Engineer: The surface this binder covers is a patch of helices and loops on the target, a bacterial HTH cro/C1-type domain-containing protein.

Target sequence: MTREIPLDTPGEILAEEWLGPMGITQYALAKAIDVPARRINEIVQGKRAITADTAVRLGAFFGVDPQSWMNLQTHYDTEQAREKLGDRLIQIRRNGVANESIASLR

Starting binder, a 92-residue minibinder: SYFELYEKFRYRSYALYPKGEIKAIEELYDEAEEELKKAKTEEEAKKILENLLKRRLEKIEELHKNSKLSKKQYKVRKNNSKKAEEELKKHQ

What lies on that surface?

Analyst: The target offers an extended stretch from R3 to D8, acidic E16 and E17, and hydrophobic residues including I13, W18, M22, W69 and L72. The binder meets them mainly with helices 1 and 4. All structures and binding effects here come from computation, not measurement.

Engineer: The first step mutates the binder with S1R and R12E. S1 grazes target E4 and I5, while R12 forms salt bridges with target D8 and E17. What happens?

Analyst: This is expected to be a weaker binder, so the start remains the working design. R1 is as peripheral as the serine, but E12 puts negative charge beside both acids, probably replacing attraction with repulsion.

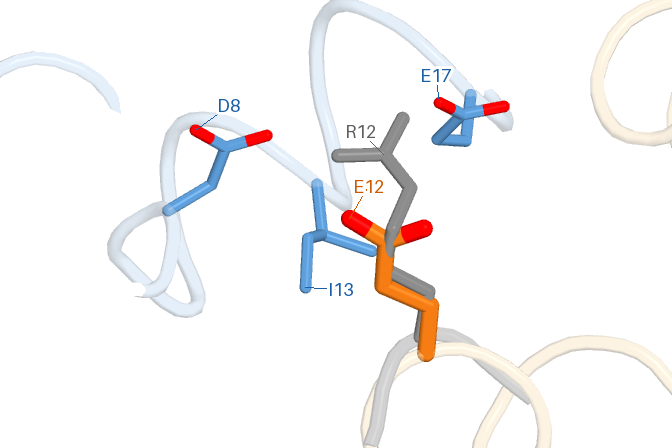
R12E near target D8, I13 and E17, with the old side chain gray, the new one orange and target residues blue. Each close-up shows one of several predicted models, with close polar atoms joined by dashes; the text goes by what most predictions agree on, which may be fewer bonds.

Engineer: What about L16R and K72Y? L16 rests on target W18, and K72 on target M22.

Analyst: Predicted binding is about the same, and neither is kept. R16 trades the tryptophan contact for a salt bridge to target E17, perhaps an even exchange, while Y72 still meets M22.

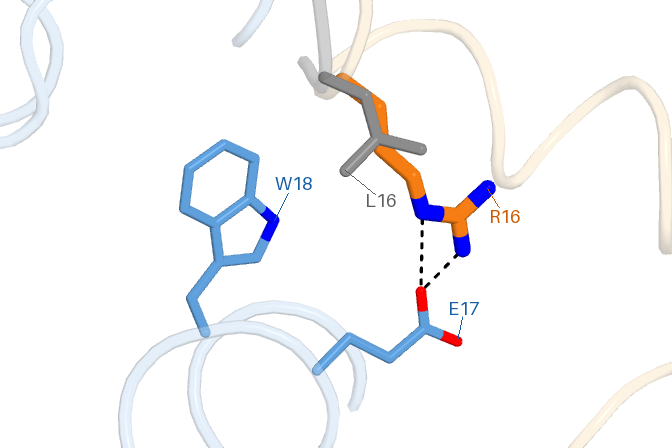
L16R with target E17 and W18.

Engineer: Next come K8R, R77K and N80Q. K8 brushes target I5 to L7, R77 brushes target W18 and V64, and N80 hydrogen-bonds to target E17.

Analyst: Expect a weaker binder, so we discard them. R8 gains packing on target I5 and a salt bridge to target D8, but K77 has no steady contact and Q80 loses the hydrogen bond. The helix 4 losses may outweigh the gain.

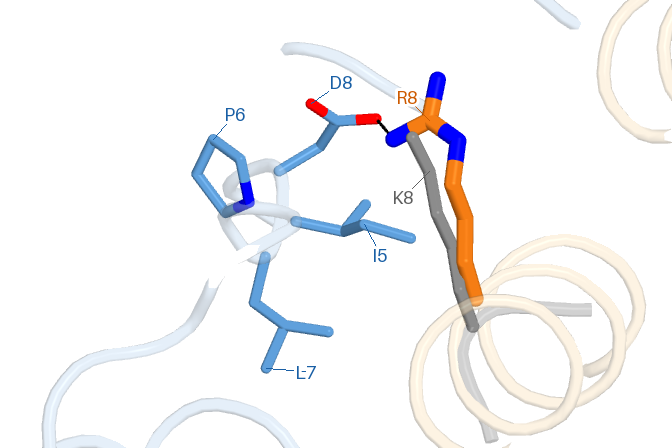
K8R with target I5, P6, L7 and D8.

Engineer: And E4Y with R12H? Binder E4 lies along target R3, E4 and I5, hydrogen-bonding to the backbone, and R12 pairs with target D8 and E17.

Analyst: The predictions show no real change, so the working design stands. Y4 keeps the packing without the backbone bonds or the like-charge encounter with target E4. H12 hydrogen-bonds to both acids, which may substitute for the salt bridges.

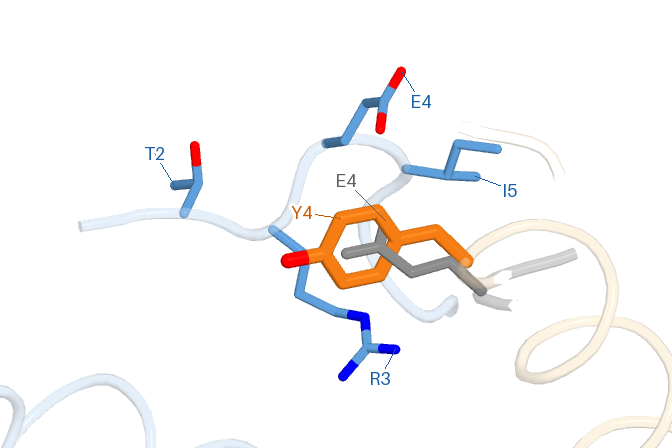
E4Y with target T2, R3, E4 and I5.

Engineer: Now I22L and Q73Y. I22 hardly reaches target D65, and Q73 hydrogen-bonds to the backbone of target F62.

Analyst: The pair is expected to make a stronger binder and enters the working design. L22 has no steady contact. Y73 keeps the backbone bond, adds another to target G63, and lies against target W18, F62 and V64. Covering that hydrophobic patch is the likely gain, though neither mutation is tried alone.

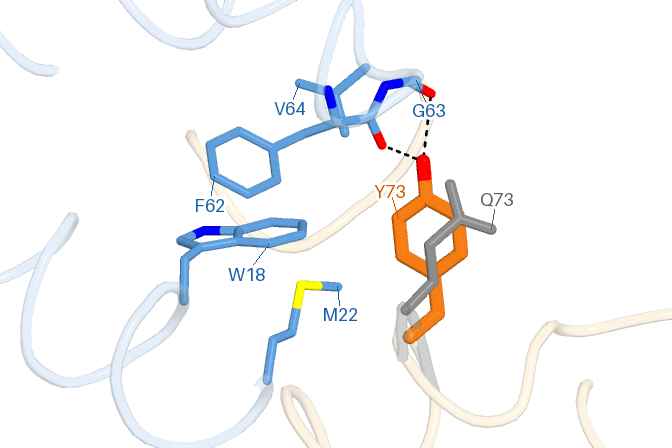
Q73Y with target W18, M22, F62, G63 and V64.

Engineer: How do E7F and A15F fare? E7 has a salt bridge to target R3. A15 sits against target W69, its backbone bonded to target W18.

Analyst: A far weaker binder is expected, and both are dropped. F7 loses the salt bridge. F15 reaches target I13, E17, W18 and L72, but binder L16, V76 and N79 lose packing, suggesting that the ring wedges the surfaces apart.

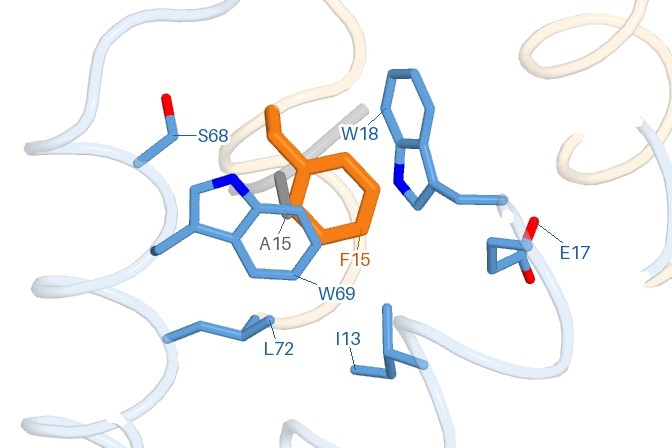
A15F with target I13, E17, W18, S68, W69 and L72.

Engineer: Take E4M, E7K and Y11W. Binder E4 and E7 hold the target's extended stretch. Y11 contacts target L7, I13, L72, H75 and Y76, plus the D8 backbone.

Analyst: That variant should be a weaker binder by prediction, so we leave it. W11 preserves the tyrosine's contacts. The cost more likely comes from M4 losing the backbone bonds and K7 losing the bridge to target R3.

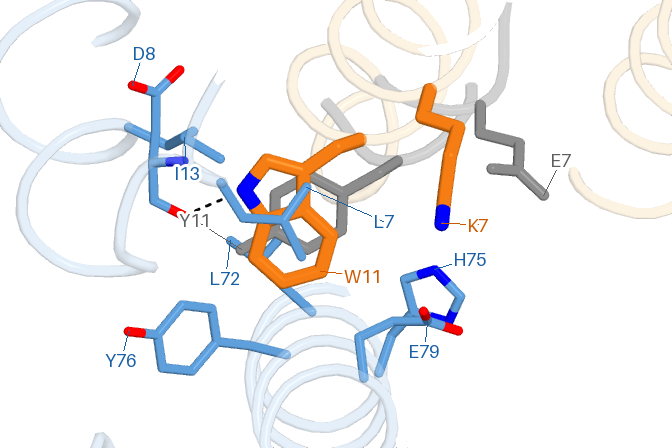
Y11W and E7K with target L7, D8, I13, L72, H75, Y76 and E79.

Engineer: What of L5I, Y11N and K83E? L5 touches target I5, Y11 has that broad footprint, and K83 bridges target E16 and E17.

Analyst: We expect a weaker binder and keep none. Binder I5 retains its contact, N11 only skims the surface, and E83 faces target E17 with like charge. Charge reversal is a plausible cause, but the effects are not separated.

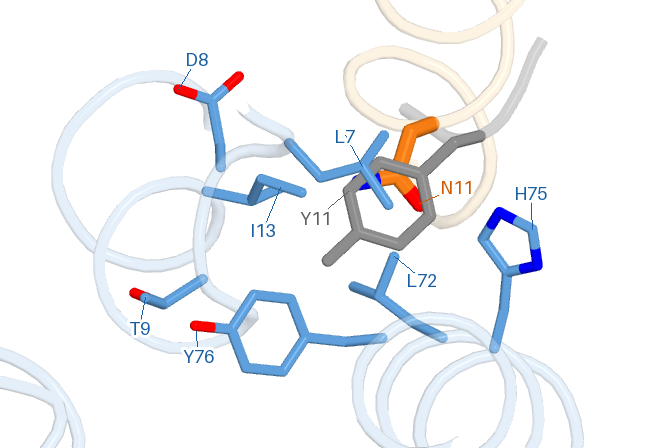
Y11N with target L7, D8, T9, I13, L72, H75 and Y76.

Engineer: Suppose Y11E comes with K19R. Y11 still spans target L7 to Y76, and K19 just reaches target D65.

Analyst: The expected result is a weaker binder, leaving the working design as it is. R19 settles against D65, but E11 brings an acid near target D8 and into hydrophobic surroundings, which probably costs more.

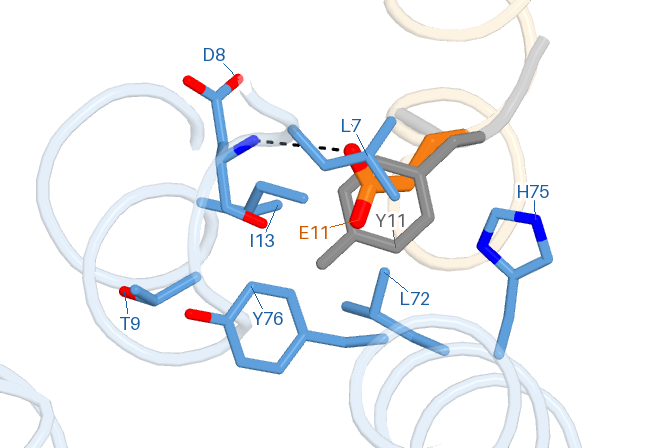
Y11E with target L7, D8, T9, I13, L72, H75 and Y76.

Engineer: Then P18K and H91Y? P18, in a loop, has no steady contact, and H91 leans on target I5.

Analyst: Together they give what is expected to be a stronger binder, and both carry forward. K18 only grazes target G63. Y91 covers target E4 and I5 and hydrogen-bonds to E4, plausibly securing that end of the interface.

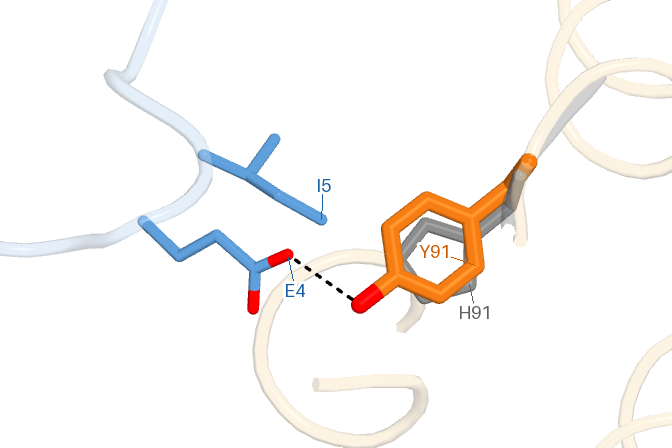
H91Y with target E4 and I5.

Engineer: Consider E4D, R12Q and K75E. Binder E4 bonds to the backbone of target E4 and I5, R12 bridges target D8, and K75 brushes target P21.

Analyst: These are expected to yield a weaker binder and are set aside. The shorter D4 misses the I5 backbone, Q12 reduces the salt bridge to a hydrogen bond, and E75 makes no steady contact. Any of these could contribute.

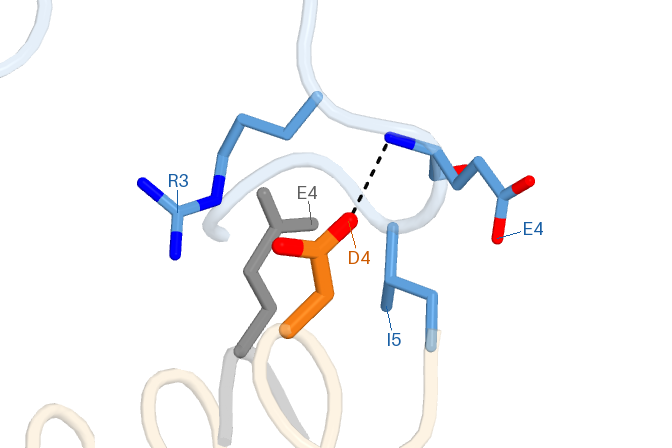
E4D with target R3, E4 and I5.

Engineer: What about K8R with Y11N? K8 now touches target I5 and bridges target D8, while Y11 keeps its wide contact, including target L72.

Analyst: This combination is expected to be a stronger binder and becomes the working design. R8 keeps the salt bridge, and N11 packs only against L72. Binder R12 gains a bridge to target E16 and packing on target D8 and E17, so the smaller neighbor may give it room. Similar R12 gains accompanied Y11N earlier, when both mutations failed in other company, so context evidently matters.

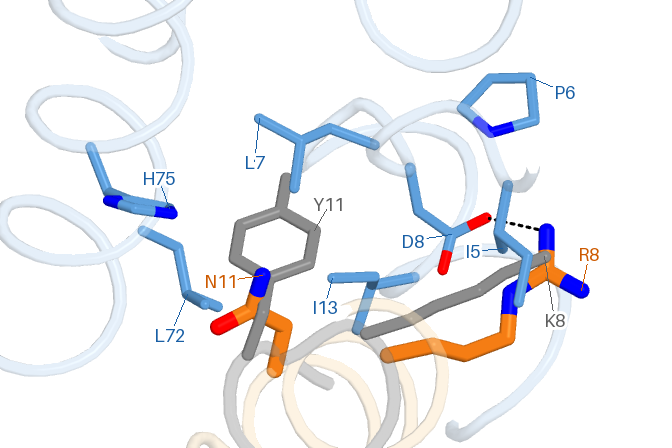
Y11N and K8R with target I5, P6, L7, D8, I13, L72 and H75.

Engineer: Next are A15S and K19E. A15 still meets target W18 and W69, and K19 now rests on target D65.

Analyst: The expectation is a weaker binder, so neither stays. S15 hydrogen-bonds to W18 but puts a polar group in a hydrophobic spot, and E19 probably repels D65.

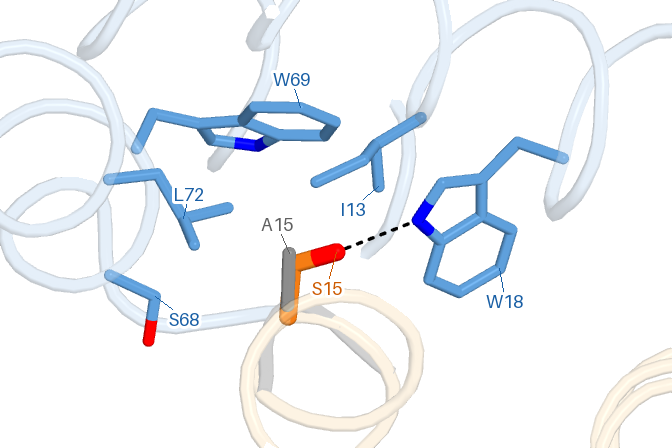
A15S with target I13, W18, S68, W69 and L72.

Engineer: And S1I with R12W? The S1 backbone bonds to target E4, and R12 bridges target D8, E16 and E17.

Analyst: It is expected to be a much weaker binder, and we pass over it. I1 packs against target E4 and I5. W12 hydrogen-bonds to D8 and touches target I13, but the lost salt bridges probably dominate.

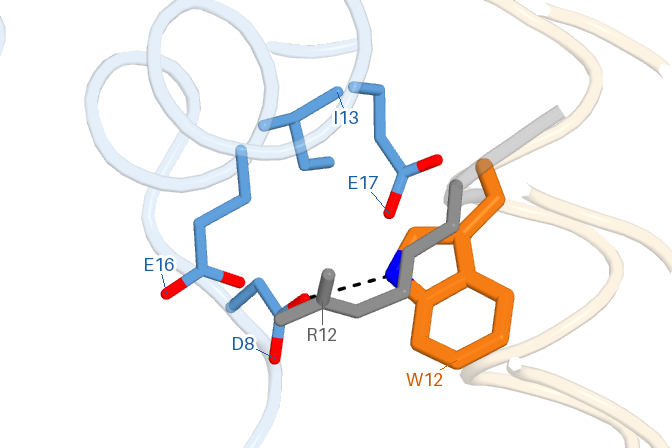
R12W with target D8, I13, E16 and E17.

Engineer: How about R12E and L16F? R12 sits among those target acids, and L16 on target W18.

Analyst: A far weaker binder is expected here too, and the working design holds. No reliable bound arrangement emerges, so new contacts cannot be read. Repulsion between E12 and the acids is a reasonable guess.

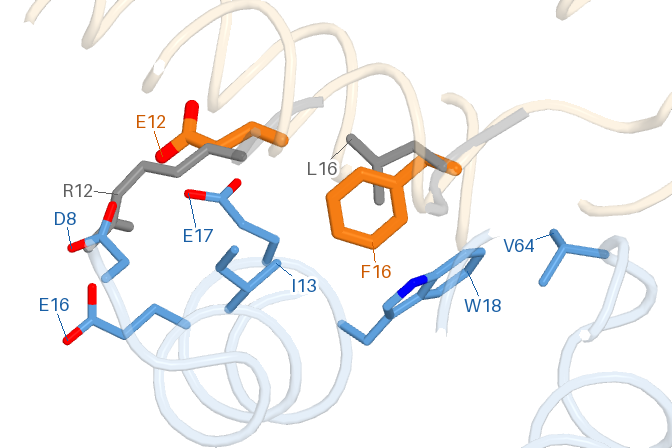
R12E and L16F, laid onto the earlier design's pose, with target D8, I13, E16, E17, W18 and V64.

Engineer: Now E4R and R12I, replacing the glutamate along target R3 to I5 and the arginine at target D8, E16 and E17.

Analyst: The variant is expected to be a much weaker binder and is not retained. R4 loses the backbone bonds and sets positive charge beside target R3. I12 touches target I13 and E17 but cannot pair with acids. Both probably hurt.

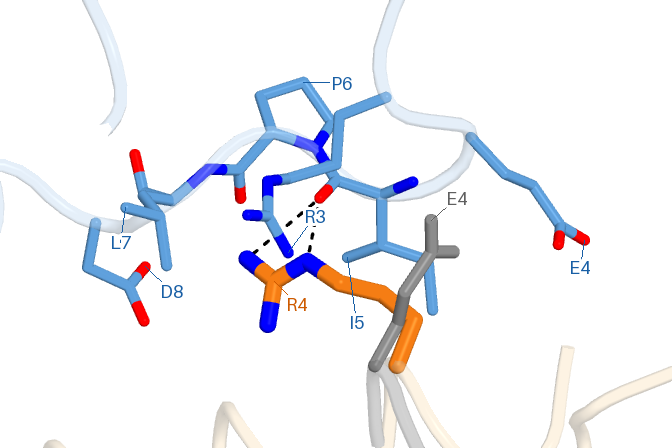
E4R with target R3, E4, I5, P6, L7 and D8.

Engineer: What do Y14M, A15I and S81L do? Y14 contacts target S68, N71 and L72, A15 meets target W18 and W69, and S81 has no steady contact.

Analyst: They are expected to produce a stronger binder, and all join the working design. M14 only skims S68, and L81 stays off the target. I15 nestles among target I13, W18, S68 and W69, apparently filling space that alanine leaves without phenylalanine's bulk, although its share is not isolated.

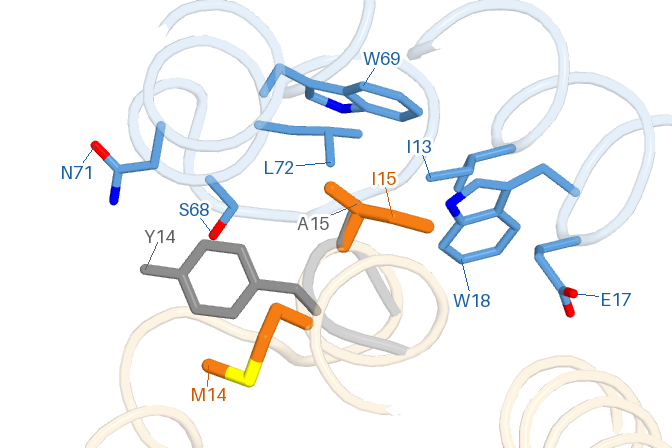
A15I and Y14M with target I13, E17, W18, S68, W69, N71 and L72.

Engineer: Then R12M, K72E and Y91R. R12 holds the target acids and I13, K72 lies on target M22, and Y91 covers target E4 and I5.

Analyst: Expect a far weaker binder, so these are rejected. E72 still meets M22, and R91 exchanges its packing for a salt bridge to target E4. M12 scarcely touches the target, and losing the arginine's network is the likeliest cause.

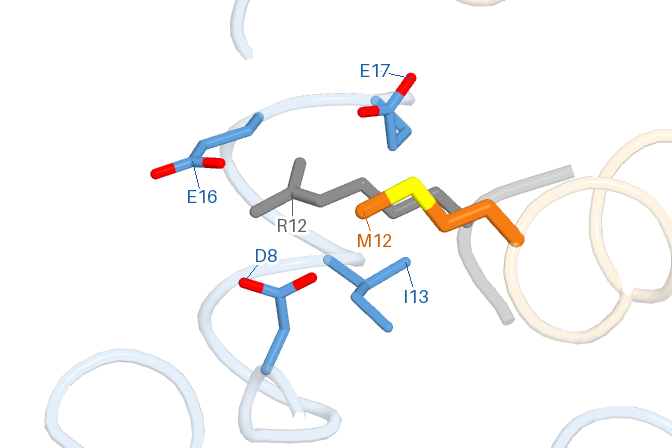
R12M with target D8, I13, E16 and E17.

Engineer: Which design is best overall?

Analyst: The one carrying K8R, Y11N, Y14M, A15I, P18K, I22L, Q73Y, S81L and H91Y. It is expected to be a far stronger binder than the start, with a confidently predicted interface.

Final sequence: SYFELYERFRNRSMILYKKGELKAIEELYDEAEEELKKAKTEEEAKKILENLLKRRLEKIEELHKNSKLSKKYYKVRKNNLKKAEEELKKYQ

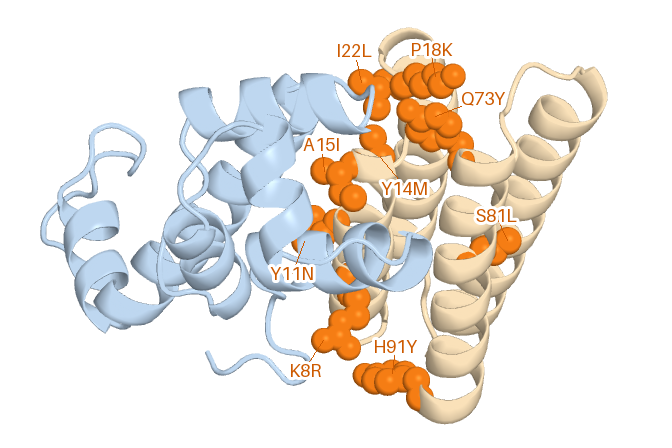
The final complex, with the target pale blue, the binder pale orange and side chains that differ from the start as orange spheres.

Engineer: So what does this target want?

Analyst: The predictions favor positive charge at binder positions 8, 12 and 83, facing target D8, E16 and E17. Arginine at 12 looks central, with histidine the only replacement in a variant that holds level. They favor a medium hydrophobic side chain at 15, with L16, Y73 and V76 around target W18. Binder E4, E7 and Y91 hold the target's extended stretch, and position 11 can be small and neutral.

They disfavor acids at binder 11, 12, 19 and 83, hydrophobic residues at 12, positive charge at 4 or 7 near target R3, and phenylalanine or serine at 15. Since every step combines mutations, each preference remains an inference.